Shaping a minibinder for pyridoxine 5'-phosphate synthase

The target is pyridoxine 5'-phosphate synthase from Bacteroidota, an enzyme of vitamin B6 biosynthesis. The site is a mostly helical surface, edged by loops, that mixes charged and hydrophobic side chains. Every structure and binding effect described here comes from computation, with no experiment behind it.

Target sequence: MTRLSININKVALMRNARGGNIPSVETFAKHLMEFNVDGITVHPRPDARHIRWSDVEMLKQIMKDYHGELNIEGYPTDDFVQFVCDIQPEQCTLVPDAPDQLTSNHGWDVVSHRDYLKQVTLKLHTYGIRVSLFMDADASKYDGLQDIGVDAVEIYTGPYAEYFVNEGEGALVKLSEAVDRLRNLNLSIHAGHDLNLQNLGPLIKAYSDIKEVSIGQAFVADCLYYGLENTHGLYKRAIAMI

Starting binder, 75 residues: MDETGLTKKERADFQVEIFDKIIEKFGFDKYNQVLLFFEGGKLILNVKINGKEKEYIADDKEEQRKIADKIVKEN

In silico complex, binder last:
Amino acid sequence: MTRLSININKVALMRNARGGNIPSVETFAKHLMEFNVDGITVHPRPDARHIRWSDVEMLKQIMKDYHGELNIEGYPTDDFVQFVCDIQPEQCTLVPDAPDQLTSNHGWDVVSHRDYLKQVTLKLHTYGIRVSLFMDADASKYDGLQDIGVDAVEIYTGPYAEYFVNEGEGALVKLSEAVDRLRNLNLSIHAGHDLNLQNLGPLIKAYSDIKEVSIGQAFVADCLYYGLENTHGLYKRAIAMI
Amino acid sequence: MDETGLTKKERADFQVEIFDKIIEKFGFDKYNQVLLFFEGGKLILNVKINGKEKEYIADDKEEQRKIADKIVKEN
């Protein structure tokens, strides 16, 4: 069954808007874990625009207490990599987002970054951390992935989600070559970005060997409409559709 | 502890079962929706089916186990 990881960056963003502790990142995370969410994803950036470094330290303790999985995303600067090694999350997702980028909108150019990504992956592995690499849904970009030694690829699903708006399940064909290539490389397949209650079920039904999804803004927004408990149940049902 | 006598995991699994039955039949969109609330030992379902809103209340465990099937049958 596909694992559900909730990206809570937007909870932290809302908390930061007024400088207080509302909404509480800690309380939100504990509630997610009480509902048996498989993991929590955070993307701490140097400017702390949403998640702070201290949030990640607190979240690691919560995930340990609830036996959940913490996934830390980021661009692998030396400072970021050292921080991740210090935290020892269950997973780290490497993204090509320069530190000043507002959002992730493309995957890695593996050929251009092979040696650096390999070096980072090896270091993270010595700390027992699984490594996921953020990649476009474009099989032609997957040359060199096996040499890097990553454990997983997170397919950037932004284009799928955008195409789904007008084409519905017709959008699924755009992913088929990428998924087939990753299967042949024996890499764990993850998916993230712009997934929501409408497009998630069709994705998992078509590609049931996707091992993990990371869902952020849509999940948090749906909590404002439906409440956290209902939102969790709706997303968990969408993943269980097979 | 929840007032229905369910663990949090049992409550979540039960919600998924209800969601699955209703959403499989009617969908989840602008005109079709289901939300669950547990209050005072009761299960409250707020449903929208083809734009028409209805509320169902199941007072005990027997009614709660049957409520999704009842909604599907009646609509």
């Amino acid at each position: 069954m596909t694992r559900l990881s909730i990206n809570i960056n937007k909870v932290a963003l809302m908390r930061n808007a007024r400088g207080g502790n509302i909404p509480s990142v800690e309380t939100f995370a504990k509630h997610l874990m009480e509902f048996n969410v498989d993991g929590i994803t955070v993307h701490p950036r140097p400017d702390a625009r949403h998640i702070r470094w201290s949030d990640v330290e607190m979240l690691k303790q919560i995930m340990k207490d609830y036996h959940g999985e913490l996934n830390i995303e980021g661009y692998p600067t030396d400072d970021f990599v050292q921080f991740v090694c210090d935290i020892q999350p269950e997973q780290c997702t490497l993204v090509p987002d320069a530190p000043d980028q507002l959002t992730s909108n493309h995957g890695w150019d593996v050929v251009s970054h092979r040696d650096y990504l390999k070096q980072v992956t090896l270091k993270l592995h010595t700390y027992g951390i699984r490594v996921s690499l953020f990649m476009d849904a474009d099989a032609s970009k997957y040359d060199g992935l096996q040499d890097i030694g990553v454990d997983a690829v997170e397919i950037y699903t932004g284009p799928y989600a955008e195409y789904f708006v007008n084409e519905g399940e017709g959008a699924l064909v755009k992913l088929s070559e990428a998924v087939d290539r990753l299967r042949n490389l024996n890499l764990s397949i993850h998916a993230g970005h712009d997934l929501n209650l409408q497009n998630l079920g069709p994705l998992i039904k078509a590609y049931s060997d996707i091992k993990e999804v990371s869902i952020g803004q849509a999940f948090v927004a749906d909590c404002l409409y439906y409440g956290l408990e209902n939102t969790h149940g709706l997303y968990k049902r969408a993943i269980a559709m097979i | 502890m929840d007032e229905t006598g369910l663990t949090k995991k049992e409550r979540a699994d039960f919600q998924v079962e209800i969601f699955d039955k209703i959403i499989e039949k009617f969908g989840f969109d602008k005109y079709n929706q289901v939300l669950l609330f547990f209050e005072g030992g009761k299960l409250i379902l707020n449903v929208k089916i083809n734009g028409k809103e209805k509320e169902y209340i199941a007072d005990d465990k027997e009614e709660q186990r049957k409520i999704a099937d009842k909604i599907v049958k009646e609509n």

The binder's first helix lies along the site. Its K8 and R11 form salt bridges with target E34 and E229, its D20 and E24 pair with target R237, and its V16, F19 and I23 pack nearby. The following loop and first strand add F28, L35 and L36. Each step mutates the incumbent, the best design so far, and is judged against it.

Problem: After R11→F/I23→V, does the binder hold the target more or less avidly?

Solution: Much less avidly, the prediction says, and the start remains the incumbent. Phenylalanine cannot replace R11's salt bridge to target E229, and valine offers less surface than I23 to target R237. The variant has no reliable pose, so either loss could be responsible.

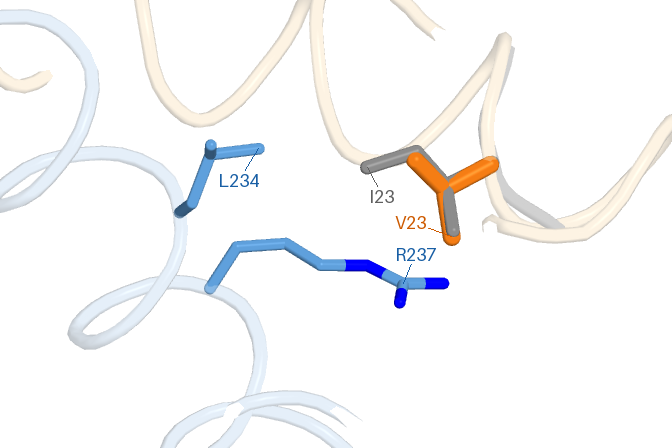
I23→V overlaid on the earlier design's pose, with the old side chain gray, the new one orange and target residues L234 and R237 blue. These views use one predicted model apiece and draw its polar contacts as dashes; the text follows the consensus of the predictions, so the two can differ.

Problem: Does the A12→S/E24→D/R65→L variant represent an improvement in binding?

Solution: Yes, a large predicted improvement, and it becomes the incumbent. In the first helix, A12 only grazes target F35 and H232, whereas serine hydrogen-bonds to target H232 and K236. D24 keeps the salt bridge to target R237, and position 65, in the second helix, has no lasting contact either way.

Neighbors adjust too. Binder K8 now packs on target F35, and binder D13 pairs with target K236. Binder Q15 moves its hydrogen bond from target E229 to N230, which binder F19 stops packing against. The small hydroxyl at 12 is a plausible source of the gain, though it is never tested alone.

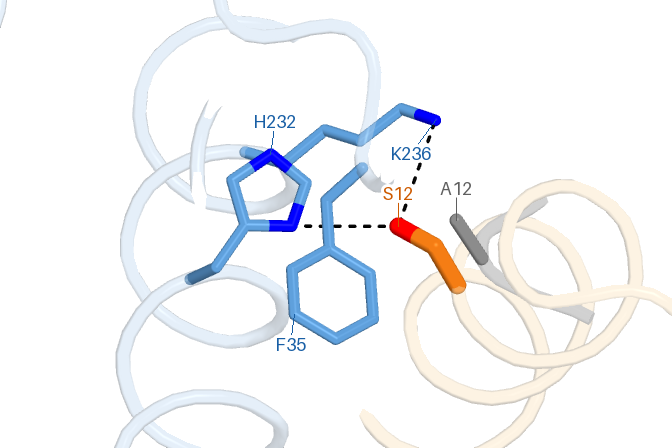
A12→S beside target F35, H232 and K236.

Problem: Would K9→T/Q64→L strengthen the binder's grip?

Solution: Yes, the modelled grip is stronger, and both mutations carry forward. K9, early in the first helix, hardly reaches target N36, while threonine hydrogen-bonds to it. A short polar side chain may suit that loop better than a long, flexible one. Position 64 stays off the interface, although an indirect contribution is possible.

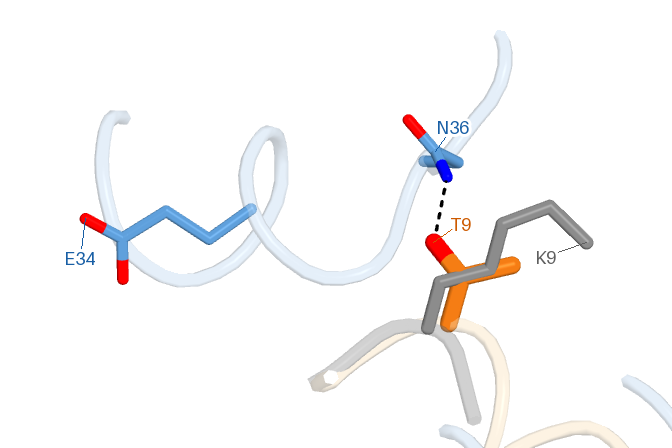
K9→T beside target E34 and N36.

Problem: Should I prioritize I44→L/D59→E when choosing binders to make?

Solution: No particular reason; predicted binding is about the same, so the incumbent stays. Both swaps are conservative, one in the second strand and one in a loop, and neither position holds a steady target contact before or after.

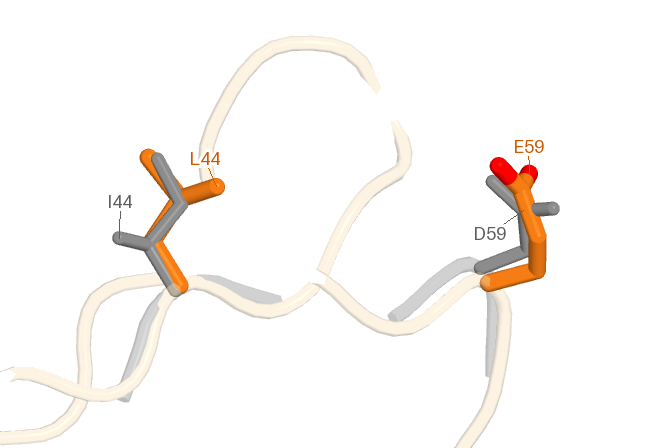
I44→L and D59→E, with no target residue near enough to draw.

Problem: With F19→Y/F28→P/L36→F, is binding more or less avid?

Solution: Far less avid, by prediction, and the variant is set aside. Binder F19 lies against target G233, L234 and R237, where an added hydroxyl may not fit. Binder F28 packs against target L197, Y226 and L234 and makes a backbone hydrogen bond to target Q198; proline removes the aromatic ring and constrains the loop. Binder L36 bonds to target N230 through its backbone, which phenylalanine could in principle still do. No dependable pose emerges to separate these effects.

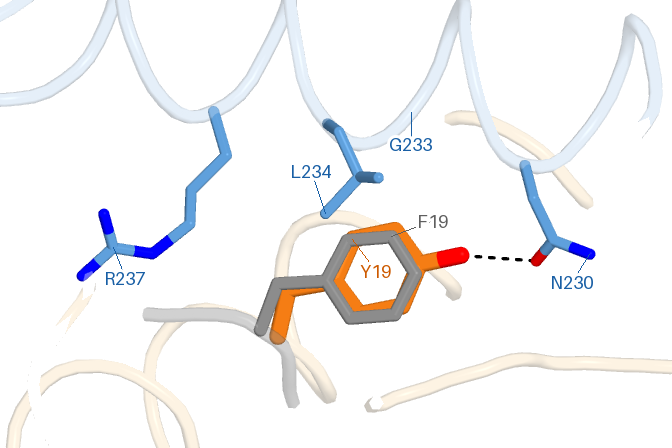
F19→Y beside target N230, G233, L234 and R237.

Problem: Is Q15→K/F19→I/F38→Y an improvement?

Solution: No, it is a large computed regression. Lysine changes the group that hydrogen-bonds from binder position 15 to target N230, and isoleucine replaces the flat ring over target G233 with a branched chain. F38, in the first strand, only brushes target E229. The variant cannot be placed with confidence, so lost packing at 19 is only one candidate explanation.

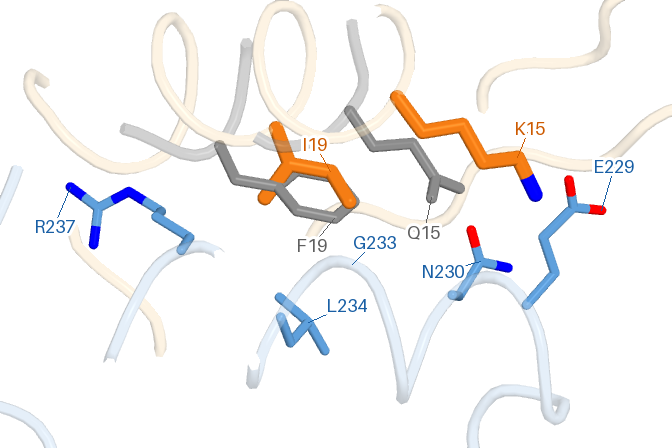
Q15→K and F19→I beside target E229, N230, G233, L234 and R237.

Problem: Would R11→K/F38→N tighten the grip?

Solution: No, it is expected to weaken it greatly. Lysine keeps the positive charge but scarcely meets target E229, suggesting that the salt bridge needs arginine's reach and broad charged tip. N38 loses even the faint contact of F38, and removing that ring might also unsettle the binder's fold. The bridges from binder K8 and D13 to target E34 and K236 disappear as well.

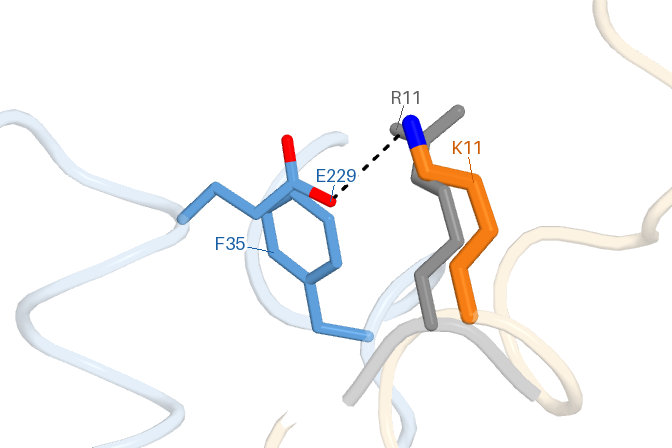
R11→K beside target F35 and E229.

Problem: Does K8→Y/V16→Q deserve priority?

Solution: No, predicted binding falls. Tyrosine still packs on target E34 and F35 but cannot form K8's salt bridge. Q16 hydrogen-bonds to the backbone of target G233 and stays against K236, yet gives up valine's packing on R237. Binder T9 and D13 lose their links to target N36 and K236, and binder Q15 switches from target N230 to the E229 backbone. The new hydrogen bonds apparently do not cover the losses.

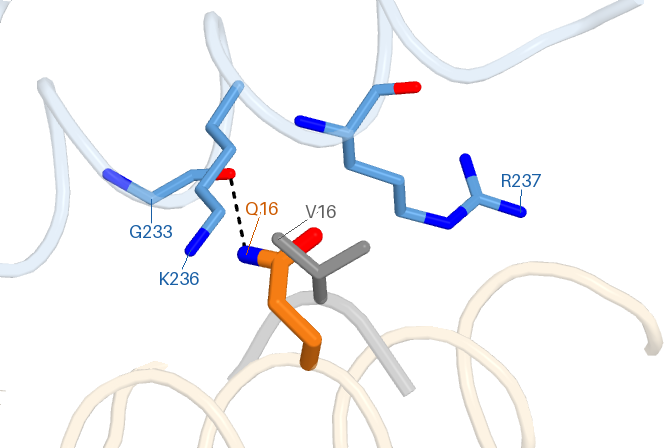
V16→Q beside target G233, K236 and R237.

Problem: After I23→H/F28→Y/F37→V, does the binder attach more or less avidly?

Solution: Much less avidly, according to the model. Histidine puts a polar ring where I23 rests on target R237, and tyrosine adds a hydroxyl to the ring lying against target L197, Y226 and L234. F37 has only a glancing contact with target N230, though it may support the binder's own structure. With no trustworthy pose, the cause remains open.

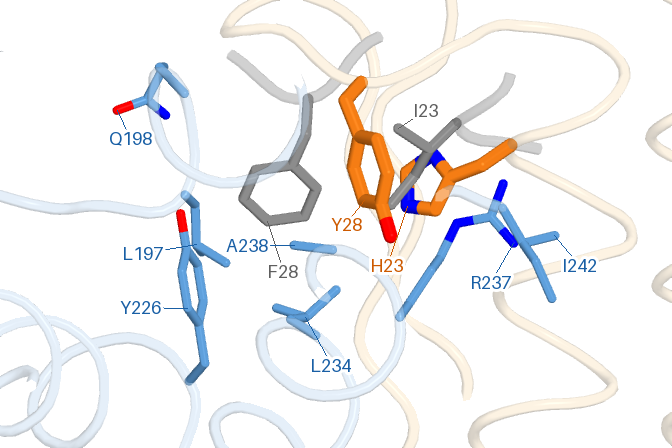
F28→Y and I23→H beside target L197, Q198, Y226, L234, R237, A238 and I242.

Problem: Does D20→S/K30→E improve binding?

Solution: Yes, the prediction improves, and this is the new incumbent. S20 gives up aspartate's salt bridge and only skims target R237, while loop position 30 makes no steady contact in either form. The contacts do not explain the gain. Binder D24 still pairs with R237, so a second acid there may be dispensable.

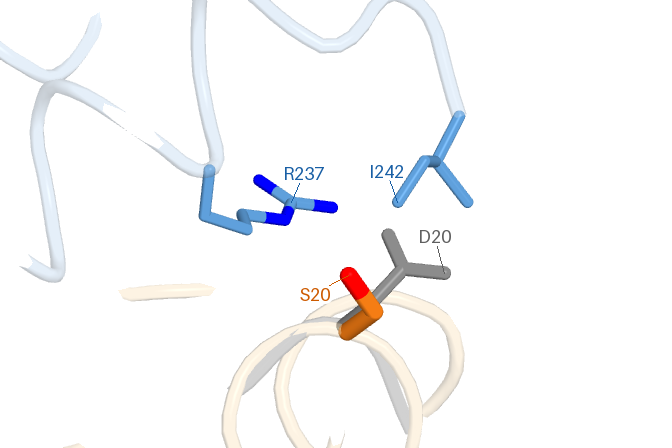
D20→S beside target R237 and I242.

Problem: Would F28→D/F38→N give a firmer grip?

Solution: No, the predicted grip is far weaker, with no convincing pose. Aspartate brings a charge to the greasy patch of target L197, Y226 and L234, a likely mismatch. However, F38→N, near target E229, also appears in the earlier drop with R11→K and may share responsibility.

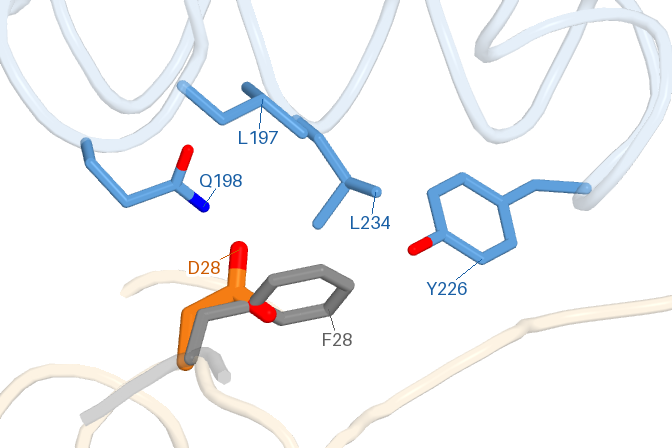
F28→D beside target L197, Q198, Y226 and L234.

Problem: Should I put D13→W/I23→Q/F37→K high on my list?

Solution: No, computed binding falls steeply. D13, by now only grazing target K236, becomes a tryptophan that packs on target M1. Q23 keeps packing on target R237 and adds a hydrogen bond to it, while K37, like F37, hardly touches target N230. These added contacts do not explain the fall; losing hydrophobic side chains at 23 and 37 might.

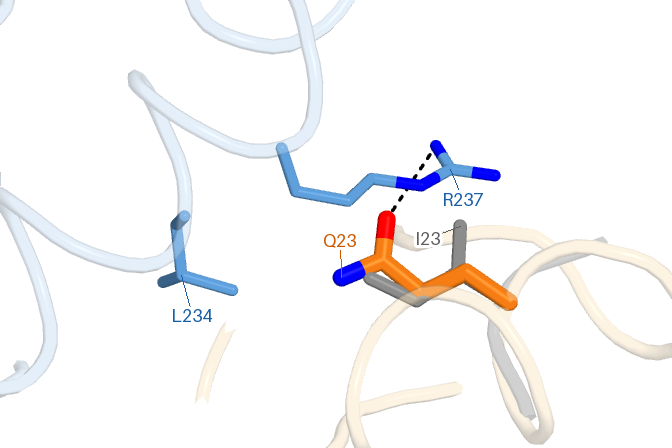
I23→Q beside target L234 and R237.

Problem: Does V16→I/I23→Q make binding more or less avid?

Solution: Far less avid, the computation suggests. I16 packs on target K236 and R237 just as valine does, and Q23 again packs on and hydrogen-bonds to R237. Its recurrence casts suspicion on glutamine at 23, although the extra bulk at 16 could also matter.

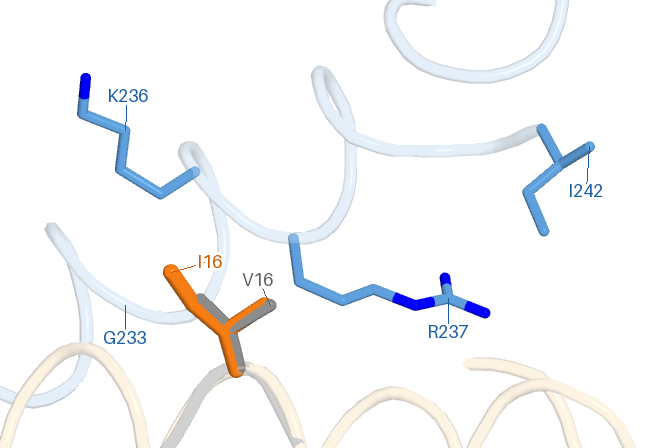
V16→I beside target G233, K236, R237 and I242.

Problem: Is the S12→H/F19→V variant a better binder?

Solution: No, it is predicted to be much worse, and its placement is uncertain. Histidine may crowd the spot where binder S12 bonds to target H232. Valine probably cannot cover target G233, L234 and R237 as F19 does.

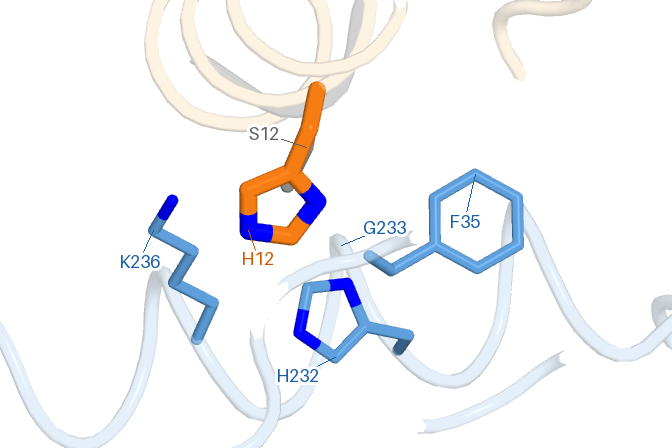
S12→H overlaid on the earlier design's pose, beside target F35, H232, G233 and K236.

Problem: Would S20→W/I23→D/D24→Q strengthen the hold?

Solution: No, the modelled hold weakens sharply. W20 trades a faint touch on target R237 for packing on target I242. D23 still packs on R237 and gains a salt bridge to it, while Q24 loses its bridge and all steady contact. Moving the acid from 24 to 23 may cost useful hydrophobic surface, though the bulky tryptophan is another suspect.

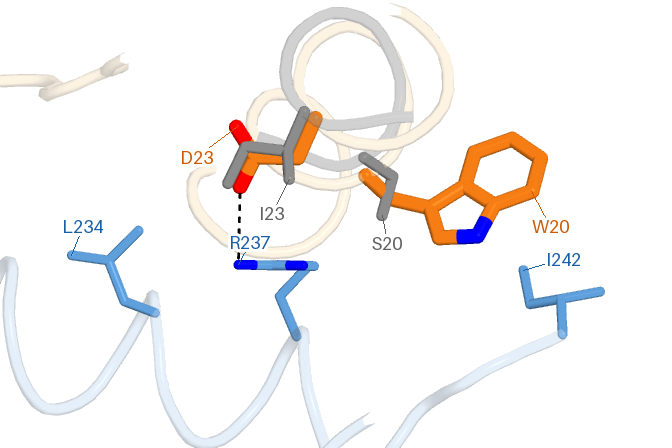
I23→D and S20→W beside target L234, R237 and I242.

Problem: Is D13→N/L35→P worth prioritizing?

Solution: No, expected binding drops a long way, and no pose is credible. Asparagine removes a charge that only just reaches target K236. Proline replaces a leucine that packs on target Y226 and N230, and it may distort the strand beside binder L36's backbone hydrogen bond.

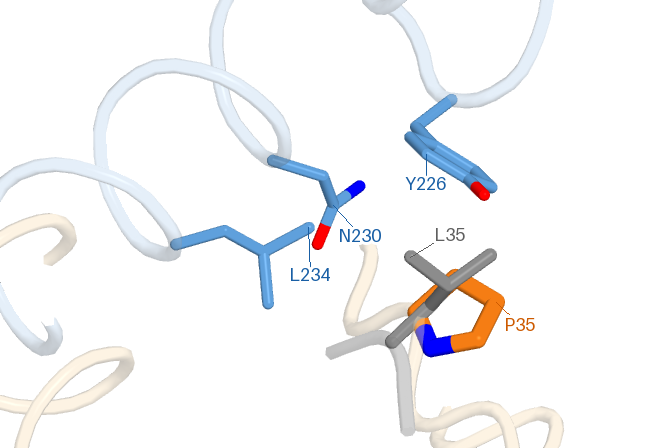
L35→P beside target Y226, N230 and L234.

The best design overall carries K9→T/A12→S/D20→S/E24→D/K30→E/Q64→L/R65→L. It is predicted to bind far better than the start, with a confidently modelled interface.

Final binder: MDETGLTKTERSDFQVEIFSKIIDKFGFDEYNQVLLFFEGGKLILNVKINGKEKEYIADDKEELLKIADKIVKEN

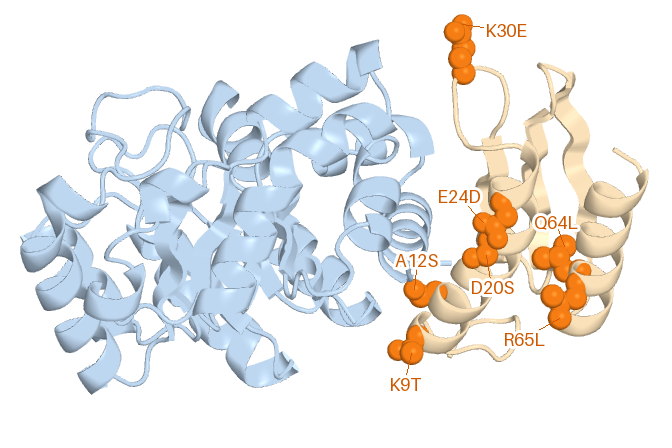
The final complex, with the target pale blue, the binder pale orange and side chains that differ from the start as orange spheres.

The predictions favor a binder with a polar start to its first helix: K8 and R11 for target E34 and E229, small hydroxyl residues at 9 and 12 for target N36 and H232, and Q15 for target N230. Further along, they favor hydrophobic V16, F19 and I23 around target R237, with an acid at 24 to meet its charge; position 20 can be a serine. F28 covers target L197, Y226 and L234, while L35 and the L36 backbone hold the strand against target N230.

Because mutations always come in groups, the warnings are inferences. The predictions argue against replacing the phenylalanines at 19 and 28, shortening R11, dropping the charge at 8, or putting proline at 35. They also disfavor polar residues at 23, even those that gain a hydrogen bond or salt bridge to the target.